The target is the molybdenum metabolism regulator from Bacillaceae, possibly a single domain of it.

Target sequence: MNKQQFWQLIEQSNKQEEPIEWLTETLAQKEVAEIVDLEYYFQTFQQESYQSRLWAAAYLLMDGCSDDTFDYFCGWLIIQGEETFHKVLESPEYLAAYITEENLGEEGYPQNEELLTAGFDACTLKKTGDIK

Starting nanobody, numbered sequentially along the chain: QVQLVESGGGLVQAGGSLRLSCAASGSIENLLGQGWYRQAPGKQRELVATILDDDGTMYADSVKGRFTISRDNAKNTVYLQMNSLKPEDTAVYYCRHAYREGDGIVSYWGQGTQVTVSS

Backbone model:
Amino acid sequence: MNKQQFWQLIEQSNKQEEPIEWLTETLAQKEVAEIVDLEYYFQTFQQESYQSRLWAAAYLLMDGCSDDTFDYFCGWLIIQGEETFHKVLESPEYLAAYITEENLGEEGYPQNEELLTAGFDACTLKKTGDIK
Amino acid sequence: QVQLVESGGGLVQAGGSLRLSCAASGSIENLLGQGWYRQAPGKQRELVATILDDDGTMYADSVKGRFTISRDNAKNTVYLQMNSLKPEDTAVYYCRHAYREGDGIVSYWGQGTQVTVSS
Repeated sequence: MNKQQFWQLIEQSNKQEEPIEWLTETLAQKEVAEIVDLEYYFQTFQQESYQSRLWAAAYLLMDGCSDDTFDYFCGWLIIQGEETFHKVLESPEYLAAYITEENLGEEGYPQNEELLTAGFDACTLKKTGDIK
Repeated sequence: QVQLVESGGGLVQAGGSLRLSCAASGSIENLLGQGWYRQAPGKQRELVATILDDDGTMYADSVKGRFTISRDNAKNTVYLQMNSLKPEDTAVYYCRHAYREGDGIVSYWGQGTQVTVSS
């Protein structure tokens, strides 16, 4: 899996009723090496999101932003797709116009914890046939 | 320790303008950003505008094109210029300053200033 294929998979997941569930199930059908590559790209883009200005923007947008909630924000941002991800990193002001009720994640915040564990959950599903 | 002092609220007719100010005093290091929030009666507090340490700005859709956030770093003051005011802009307005502290972020809030827009 390369960078372009990573983003194409993310964009495909956004067309689904349950994006992360679909992503996890789709990854479980792939070779383990591809699941590892997805985890590598996810961590790479999450690392790129670790900027003081983006954390401050998330903090000010939400009523606080711990290390954990910032990681969930980064997950939410990545799942929005390549174009949105880069626009927000370049110009955090885009967030205020972008956020809608339809694209909010957990508890009505721009947070996605499930993406952080998608690679692990896919490996578990591949091994057992059950994510739990 | 930082103390925030807000001013500029009041009563104004629809279509009018107000300028809110929020001055910080005390020791100030590692500013990350500043913001204005509002809370109308019976509603949750909402973001109005923010300005980051690199002058990047964010606005709520409801105020875009009418409100402008700005900063004077020499005075440690953030402003909210509010133009074309509407009755739905009636709320208590709060300023917030956020700073880097260790591996985290801390913030301070102003006391709030009432803005009332009459039709």

All structures and binding effects here are predictions, drawn from computed models of the interface rather than from measurement.

## Step 1: CDR1 and CDR2

L32H+G56F put a polar imidazole in place of a leucine in the binder's CDR1 and an aromatic ring on a glycine in CDR2. The starting nanobody had no reliable placement on the target, so neither old residue had known partners. The variant was a poorer predicted binder. Its placement was also uncertain, leaving no contacts to explain the drop.

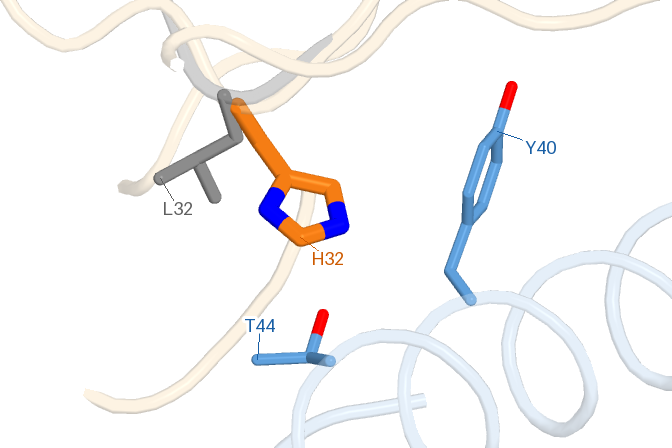
L32H near target Y40 and T44, with the old binder laid onto the new pose; in close-ups the old side chain is gray, the new one orange and target residues blue. Each close-up shows one of several predicted models, with close polar atoms joined by dashes; only those that persist from model to model count as bonds in the text.

## Step 2: Two CDR3 positions

R96Q+I105F removed a positive charge at the base of the binder's CDR3 and made a hydrophobic residue farther along aromatic. Neither old side chain had assignable contacts. This design was expected to be a weaker binder than the start, and with no trustworthy pose, the loss could not be traced to either edit.

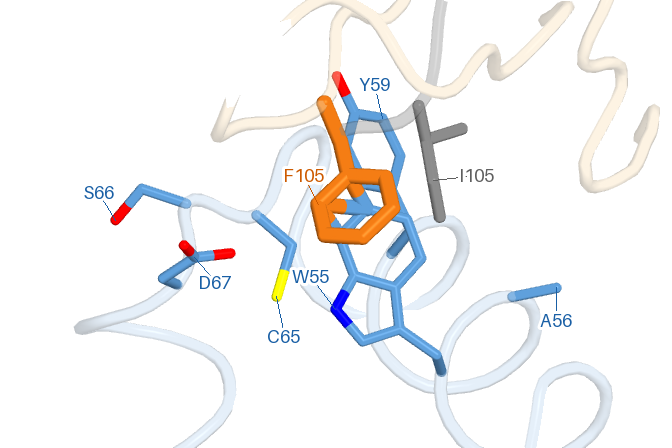
I105F with target W55, A56, Y59 and C65 to D67.

## Step 3: Positions 57 and 96

T57Q+R96Y lengthened a polar side chain in CDR2 and exchanged the CDR3 arginine for tyrosine, both at positions without established partners. The result was a poorer predicted binder. Tyrosine offers a flat surface and a hydroxyl in place of a charge, but the model was too uncertain to show whether that mattered.

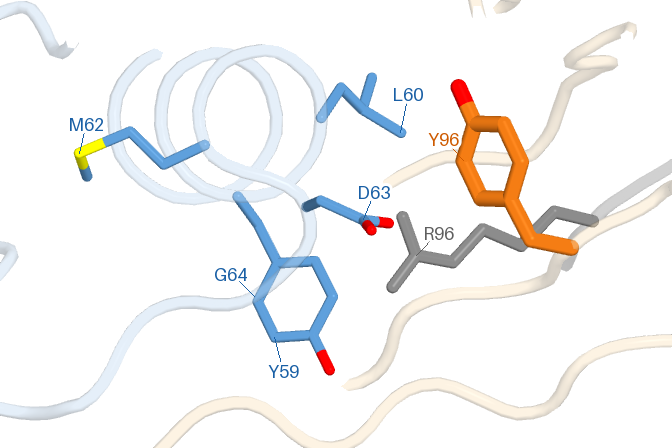
R96Y with target Y59, L60, M62, D63 and G64.

## Step 4: A pair of aspartates

T57D+S107D replaced two small hydroxyl side chains, whose contacts were unknown, with carboxylates. A weaker binder was expected, and it again lacked a settled position. The target is rich in acidic residues, so the added negative charge may have been unwelcome, though no particular repulsion could be identified.

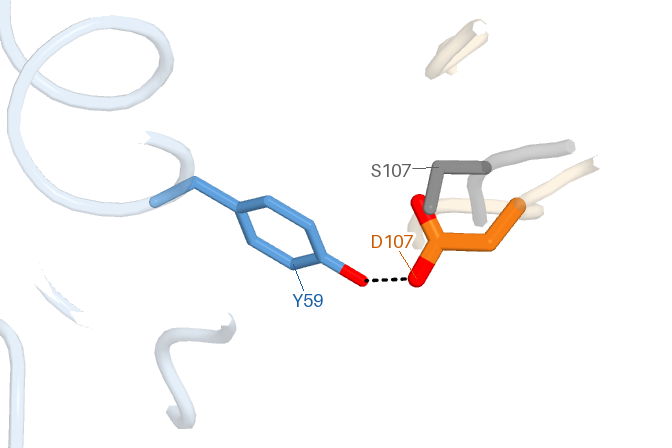
S107D beside target Y59.

## Step 5: Positions 59 and 107

Y59M+S107V turned the binder's own Y59, at the end of CDR2, into a flexible methionine and put a branched hydrophobic residue in CDR3. Neither original residue could be located against the target. The pair gave a poorer predicted binder, with no dependable interface from which to read a cause.

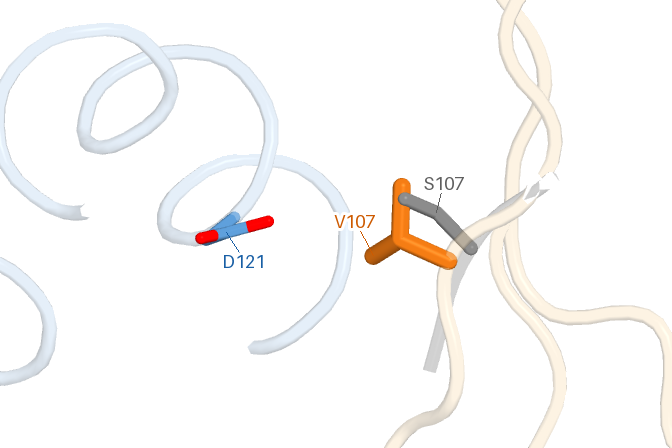
S107V near target D121, with the old binder laid onto the new pose.

## Step 6: Tyrosine at 96 alone

R96Y was made by itself on the starting sequence, where the arginine's partners were undefined. It was expected to be a weaker binder. The pose stayed unresolved, but the single edit did show that the predictions preferred arginine to tyrosine here, independently of any change at binder position 57.

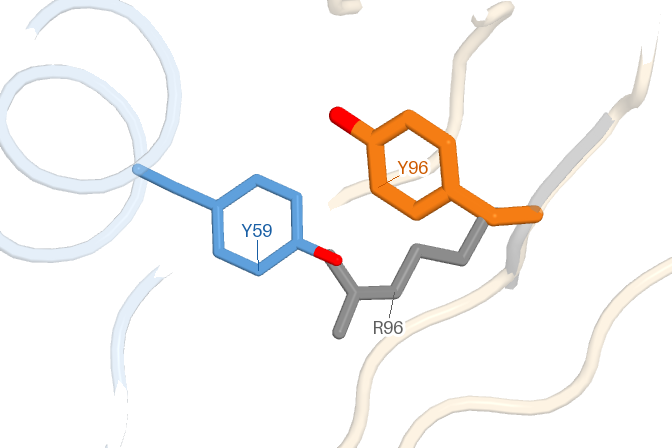
R96Y near target Y59, with the old binder laid onto the new pose.

## Step 7: Leucine and tyrosine in CDR3

I105L+S107Y moved the branch point of one side chain and greatly enlarged another, neither with known contacts. This too was a poorer predicted binder, and its docking was too doubtful to say why. The starting sequence remained the running best.

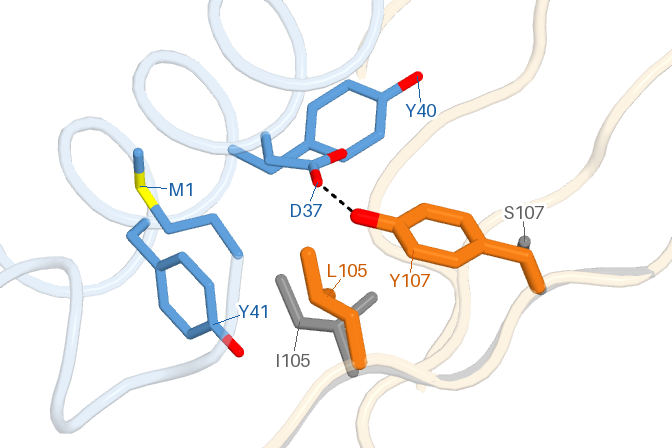
I105L+S107Y near target M1, D37, Y40 and Y41, with the old binder laid onto the new pose.

## Step 8: Valine and methionine in CDR3

A98V+I105M enlarged a small hydrophobic residue and replaced a branched one with a longer, more pliable chain. As before, the old residues had no defined partners. The design was expected to be a stronger binder and became the running best, carrying both edits forward.

A credible pose now emerged on a helical stretch of the target. Binder V98 lay against target Y59 and L60, while binder M105 rested on target S52, W55, A56 and Y59. Valine probably supplied nonpolar surface that alanine lacked, and methionine could plausibly bend to fit between the aromatic rings. Since the edits came together, neither could take the credit alone.

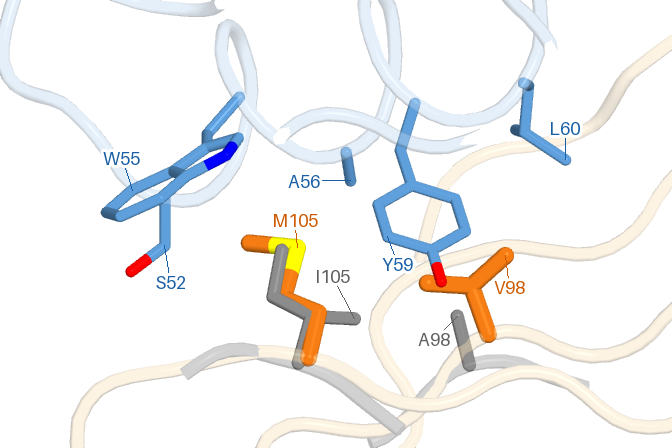
A98V+I105M with target S52, W55, A56, Y59 and L60.

## Step 9: Positions 106 and 107

V106F+S107M enlarged two neighbors in CDR3. Binder V106 had only grazed target Y59, whereas S107 sat against it. The variant was a far poorer predicted binder than the running best, and the defined pose was lost. Crowding around the target tyrosine was a reasonable guess, although either edit could have been responsible.

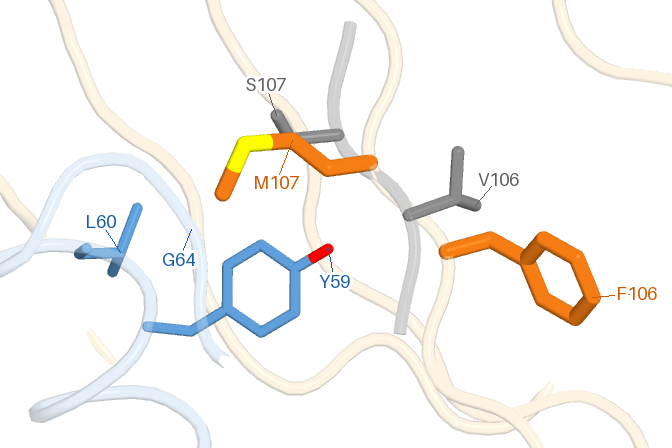
V106F+S107M with target Y59, L60 and G64.

## Step 10: Positions 59 and 105

Y59V+M105E shortened the binder's Y59, which had brushed target A96, and put a charge in place of the methionine lying on target S52, W55, A56 and Y59. A much weaker binder was expected, with no reliable placement. Burying a carboxylate against a largely nonpolar patch is costly, which made the glutamate the likelier cause, though it was not tested alone.

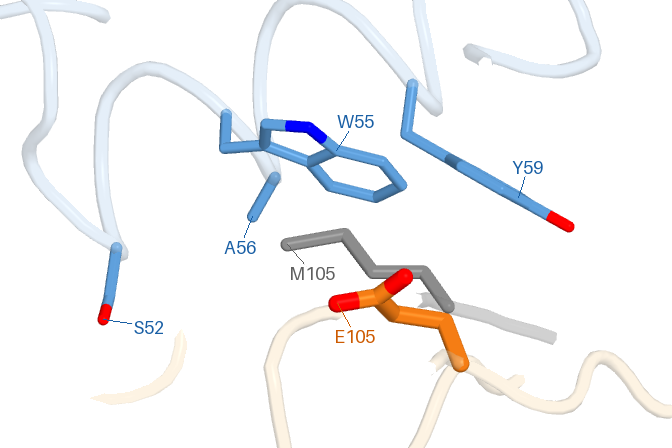
M105E with target S52, W55, A56 and Y59.

## Step 11: Positions 50 and 103

T50S+D103L removed a methyl group from binder T50, which leaned on target L60, and made D103 hydrophobic at its glancing contact with target W55. The outcome was a poorer predicted binder, though the pose survived.

In the binder, S50 only skimmed target L60, L103 found no consistent partner, and M58 lost its contact with target L61. The smaller serine probably loosened the packing, while the leucine exposed nonpolar surface for no return.

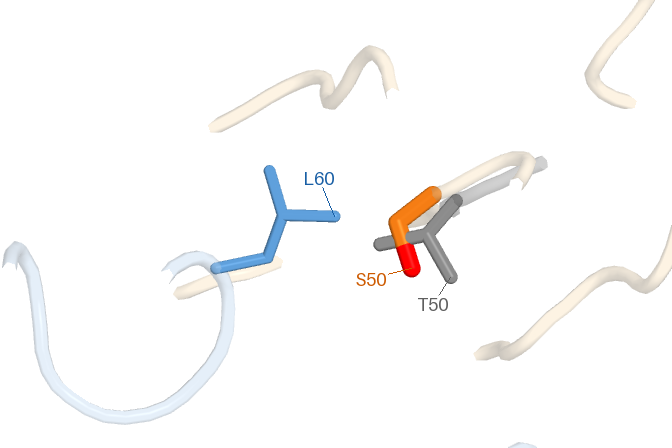
T50S beside target L60.

## Step 12: Positions 56 and 57

G56K+T57Y added bulk to two CDR2 residues that each made marginal contact with target E93. This design was expected to be a weaker binder. Lysine might in principle have paired with the glutamate, but the pose became too uncertain to support any such bridge. Losing glycine's backbone freedom may have disturbed the loop, although the contacts did not settle the cause.

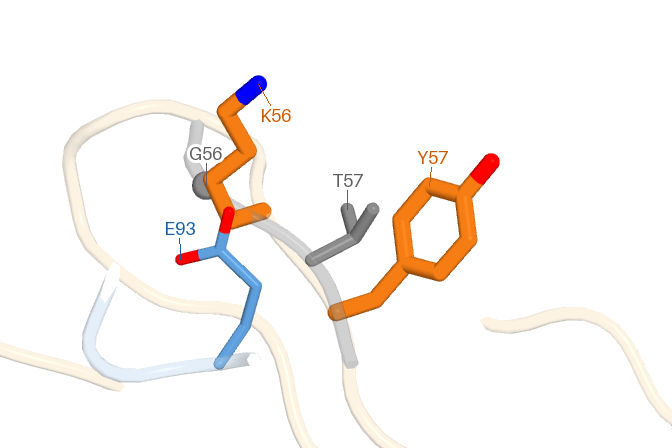
G56K+T57Y beside target E93.

## Step 13: Isoleucine at 96

R96I replaced a binder arginine that both lay against target Y59 and hydrogen-bonded to its backbone. This single edit produced a far poorer predicted binder that could no longer be placed with confidence. Isoleucine keeps some hydrophobic surface but is shorter and has no side-chain donor. Together with the earlier glutamine and tyrosine variants, this suggested that the site wanted arginine's combination of reach, hydrogen bonding and charge.

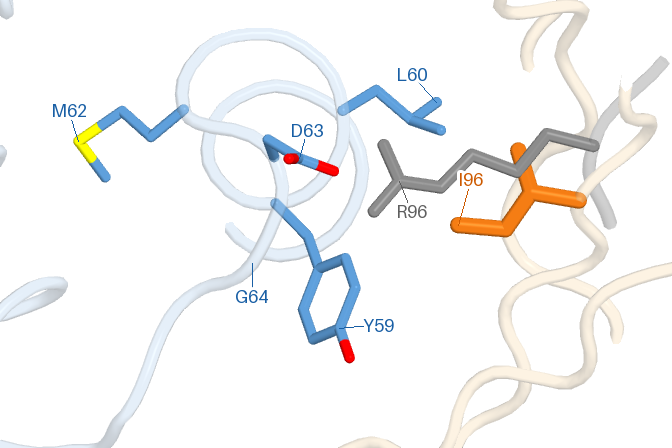
R96I with target Y59, L60, M62, D63 and G64.

## Step 14: Positions 54 and 105

D54Q+M105Y neutralized binder D54, which formed a salt bridge with target R53, and put a rigid ring where M105 met target S52, W55, A56 and Y59. The variant was expected to be a much weaker binder, and its position on the target became indeterminate. Glutamine cannot keep the ionic pairing, and tyrosine may have fitted the patch less well than methionine; the two costs could not be separated.

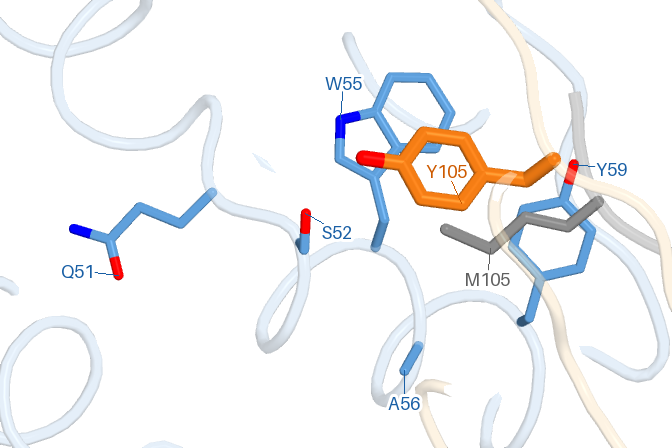
M105Y with target Q51, S52, W55, A56 and Y59.

## Step 15: Positions 32 and 107

L32Q+S107G made a CDR1 leucine polar where it lightly touched target S52 and A56, and removed the CDR3 serine side chain resting on target Y59. This was a better predicted binder, and both edits joined the running best.

Binder Q32 made light contact with target S52, R53 and A56, and the backbone of G107 hydrogen-bonded to target Y59. Binder R100 now settled against target W55. Binder R96 lost its hydrogen bond to the backbone of target Y59, but lay against that residue and formed a salt bridge with target D63.

Glycine may have let CDR3 approach more closely, consistent with the setbacks in every variant carrying a larger residue at 107. Glutamine may also have suited a partly polar rim, and neither edit was isolated.

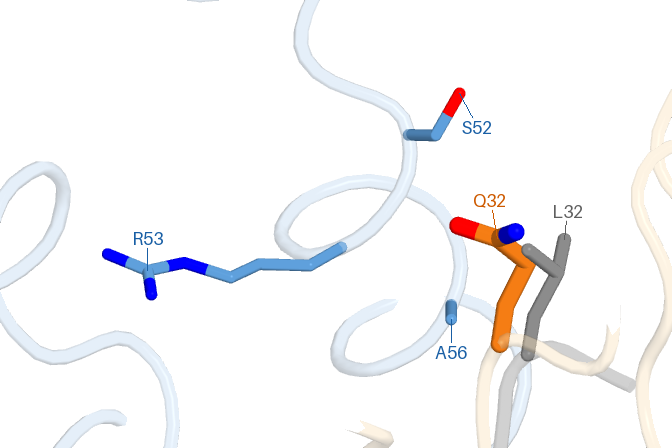
L32Q with target S52, R53 and A56.

## Step 16: Tyrosine at 96 revisited

R96Y was tried on the new running best, where the binder arginine contacted target Y59 and paired with target D63. It was expected to be a far weaker binder, and the pose no longer held. An aromatic ring apparently could not substitute for a long, positively charged hydrogen-bond donor, in keeping with every other replacement here.

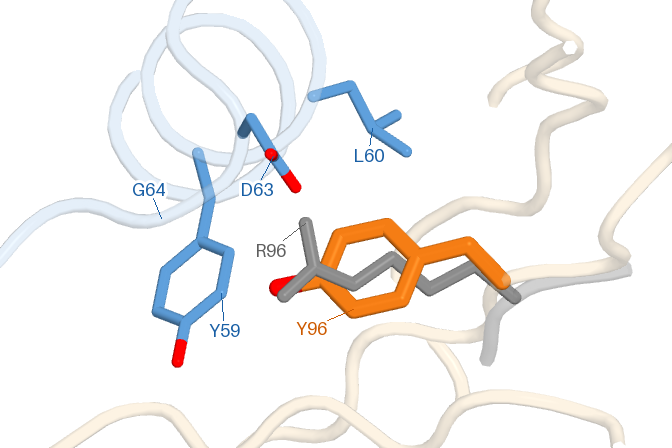
R96Y with target Y59, L60, D63 and G64.

## Step 17: Tryptophan at 58

M58W put a broad indole in place of the CDR2 methionine that lay on target E93 and A96. The design was expected to be a stronger binder, and the edit was kept.

Binder W58 retained both partners and added target Y94. Around it, binder T50 shifted from target L60 to E93, and binder L52 left target A56 and A57. Binder D54 gained packing against target R53, and binder R96 recovered its hydrogen bond to the backbone of target Y59. The larger ring probably covered this second helix more fully and reseated CDR2.

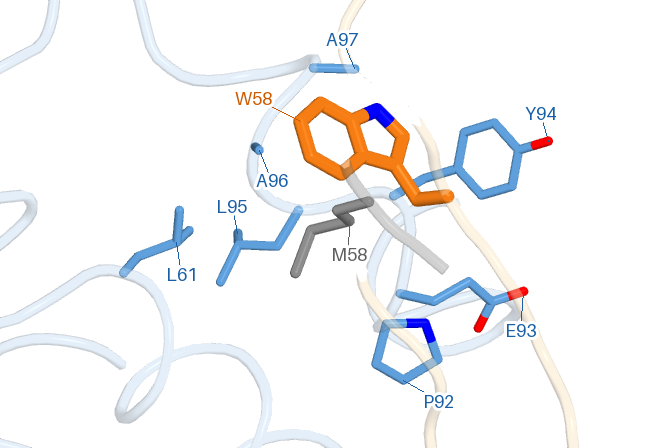
M58W with target L61 and P92 to A97.

## What the target wants

The overall best design carried L32Q+M58W+A98V+I105M+S107G. It was a far better predicted binder than the start, although its modelled interface was only moderately certain.

Final sequence: QVQLVESGGGLVQAGGSLRLSCAASGSIENLQGQGWYRQAPGKQRELVATILDDDGTWYADSVKGRFTISRDNAKNTVYLQMNSLKPEDTAVYYCRHVYREGDGMVGYWGQGTQVTVSS

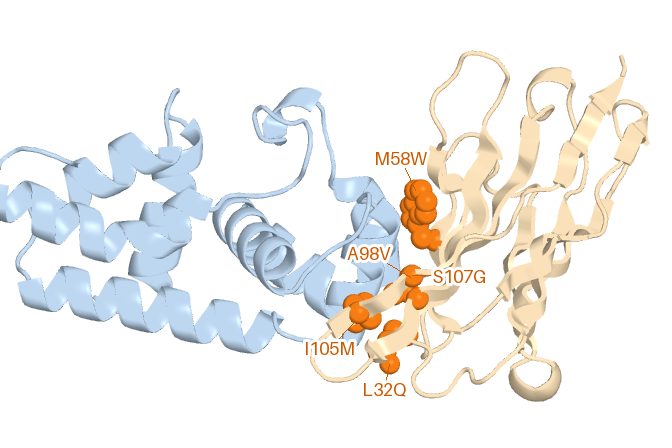
The whole final complex, with the target pale blue, the binder pale orange and the side chains that differ from the start as orange spheres.

The predictions favored a CDR3 that covered target W55, A56, Y59 and L60 with moderately sized hydrophobic side chains, valine at 98 and methionine at 105. Glycine at 107 left room for a backbone hydrogen bond to target Y59. The clearest preference was for arginine at 96, which in the final model hydrogen-bonded to the backbone of target Y59 and M62. Binder R100 and framework Y37, never edited, added hydrogen bonds to target S52 and the L60 backbone, respectively.

On the helix spanning target P92 to A96, the predictions favored a large aromatic at binder 58, supported by T50 and L52. At the rim, they were compatible with a polar Q32 against target S52 and an acidic D54 paired with target R53, despite that aspartate's closeness to the like charge of target E93.

Above all, the predictions argued against replacing binder R96. More tentatively, because the edits came in pairs, they disfavored a negative charge or an aromatic ring at 105, added bulk at 56, 57, 106 and 107, trimming T50, and giving up the charge on D54.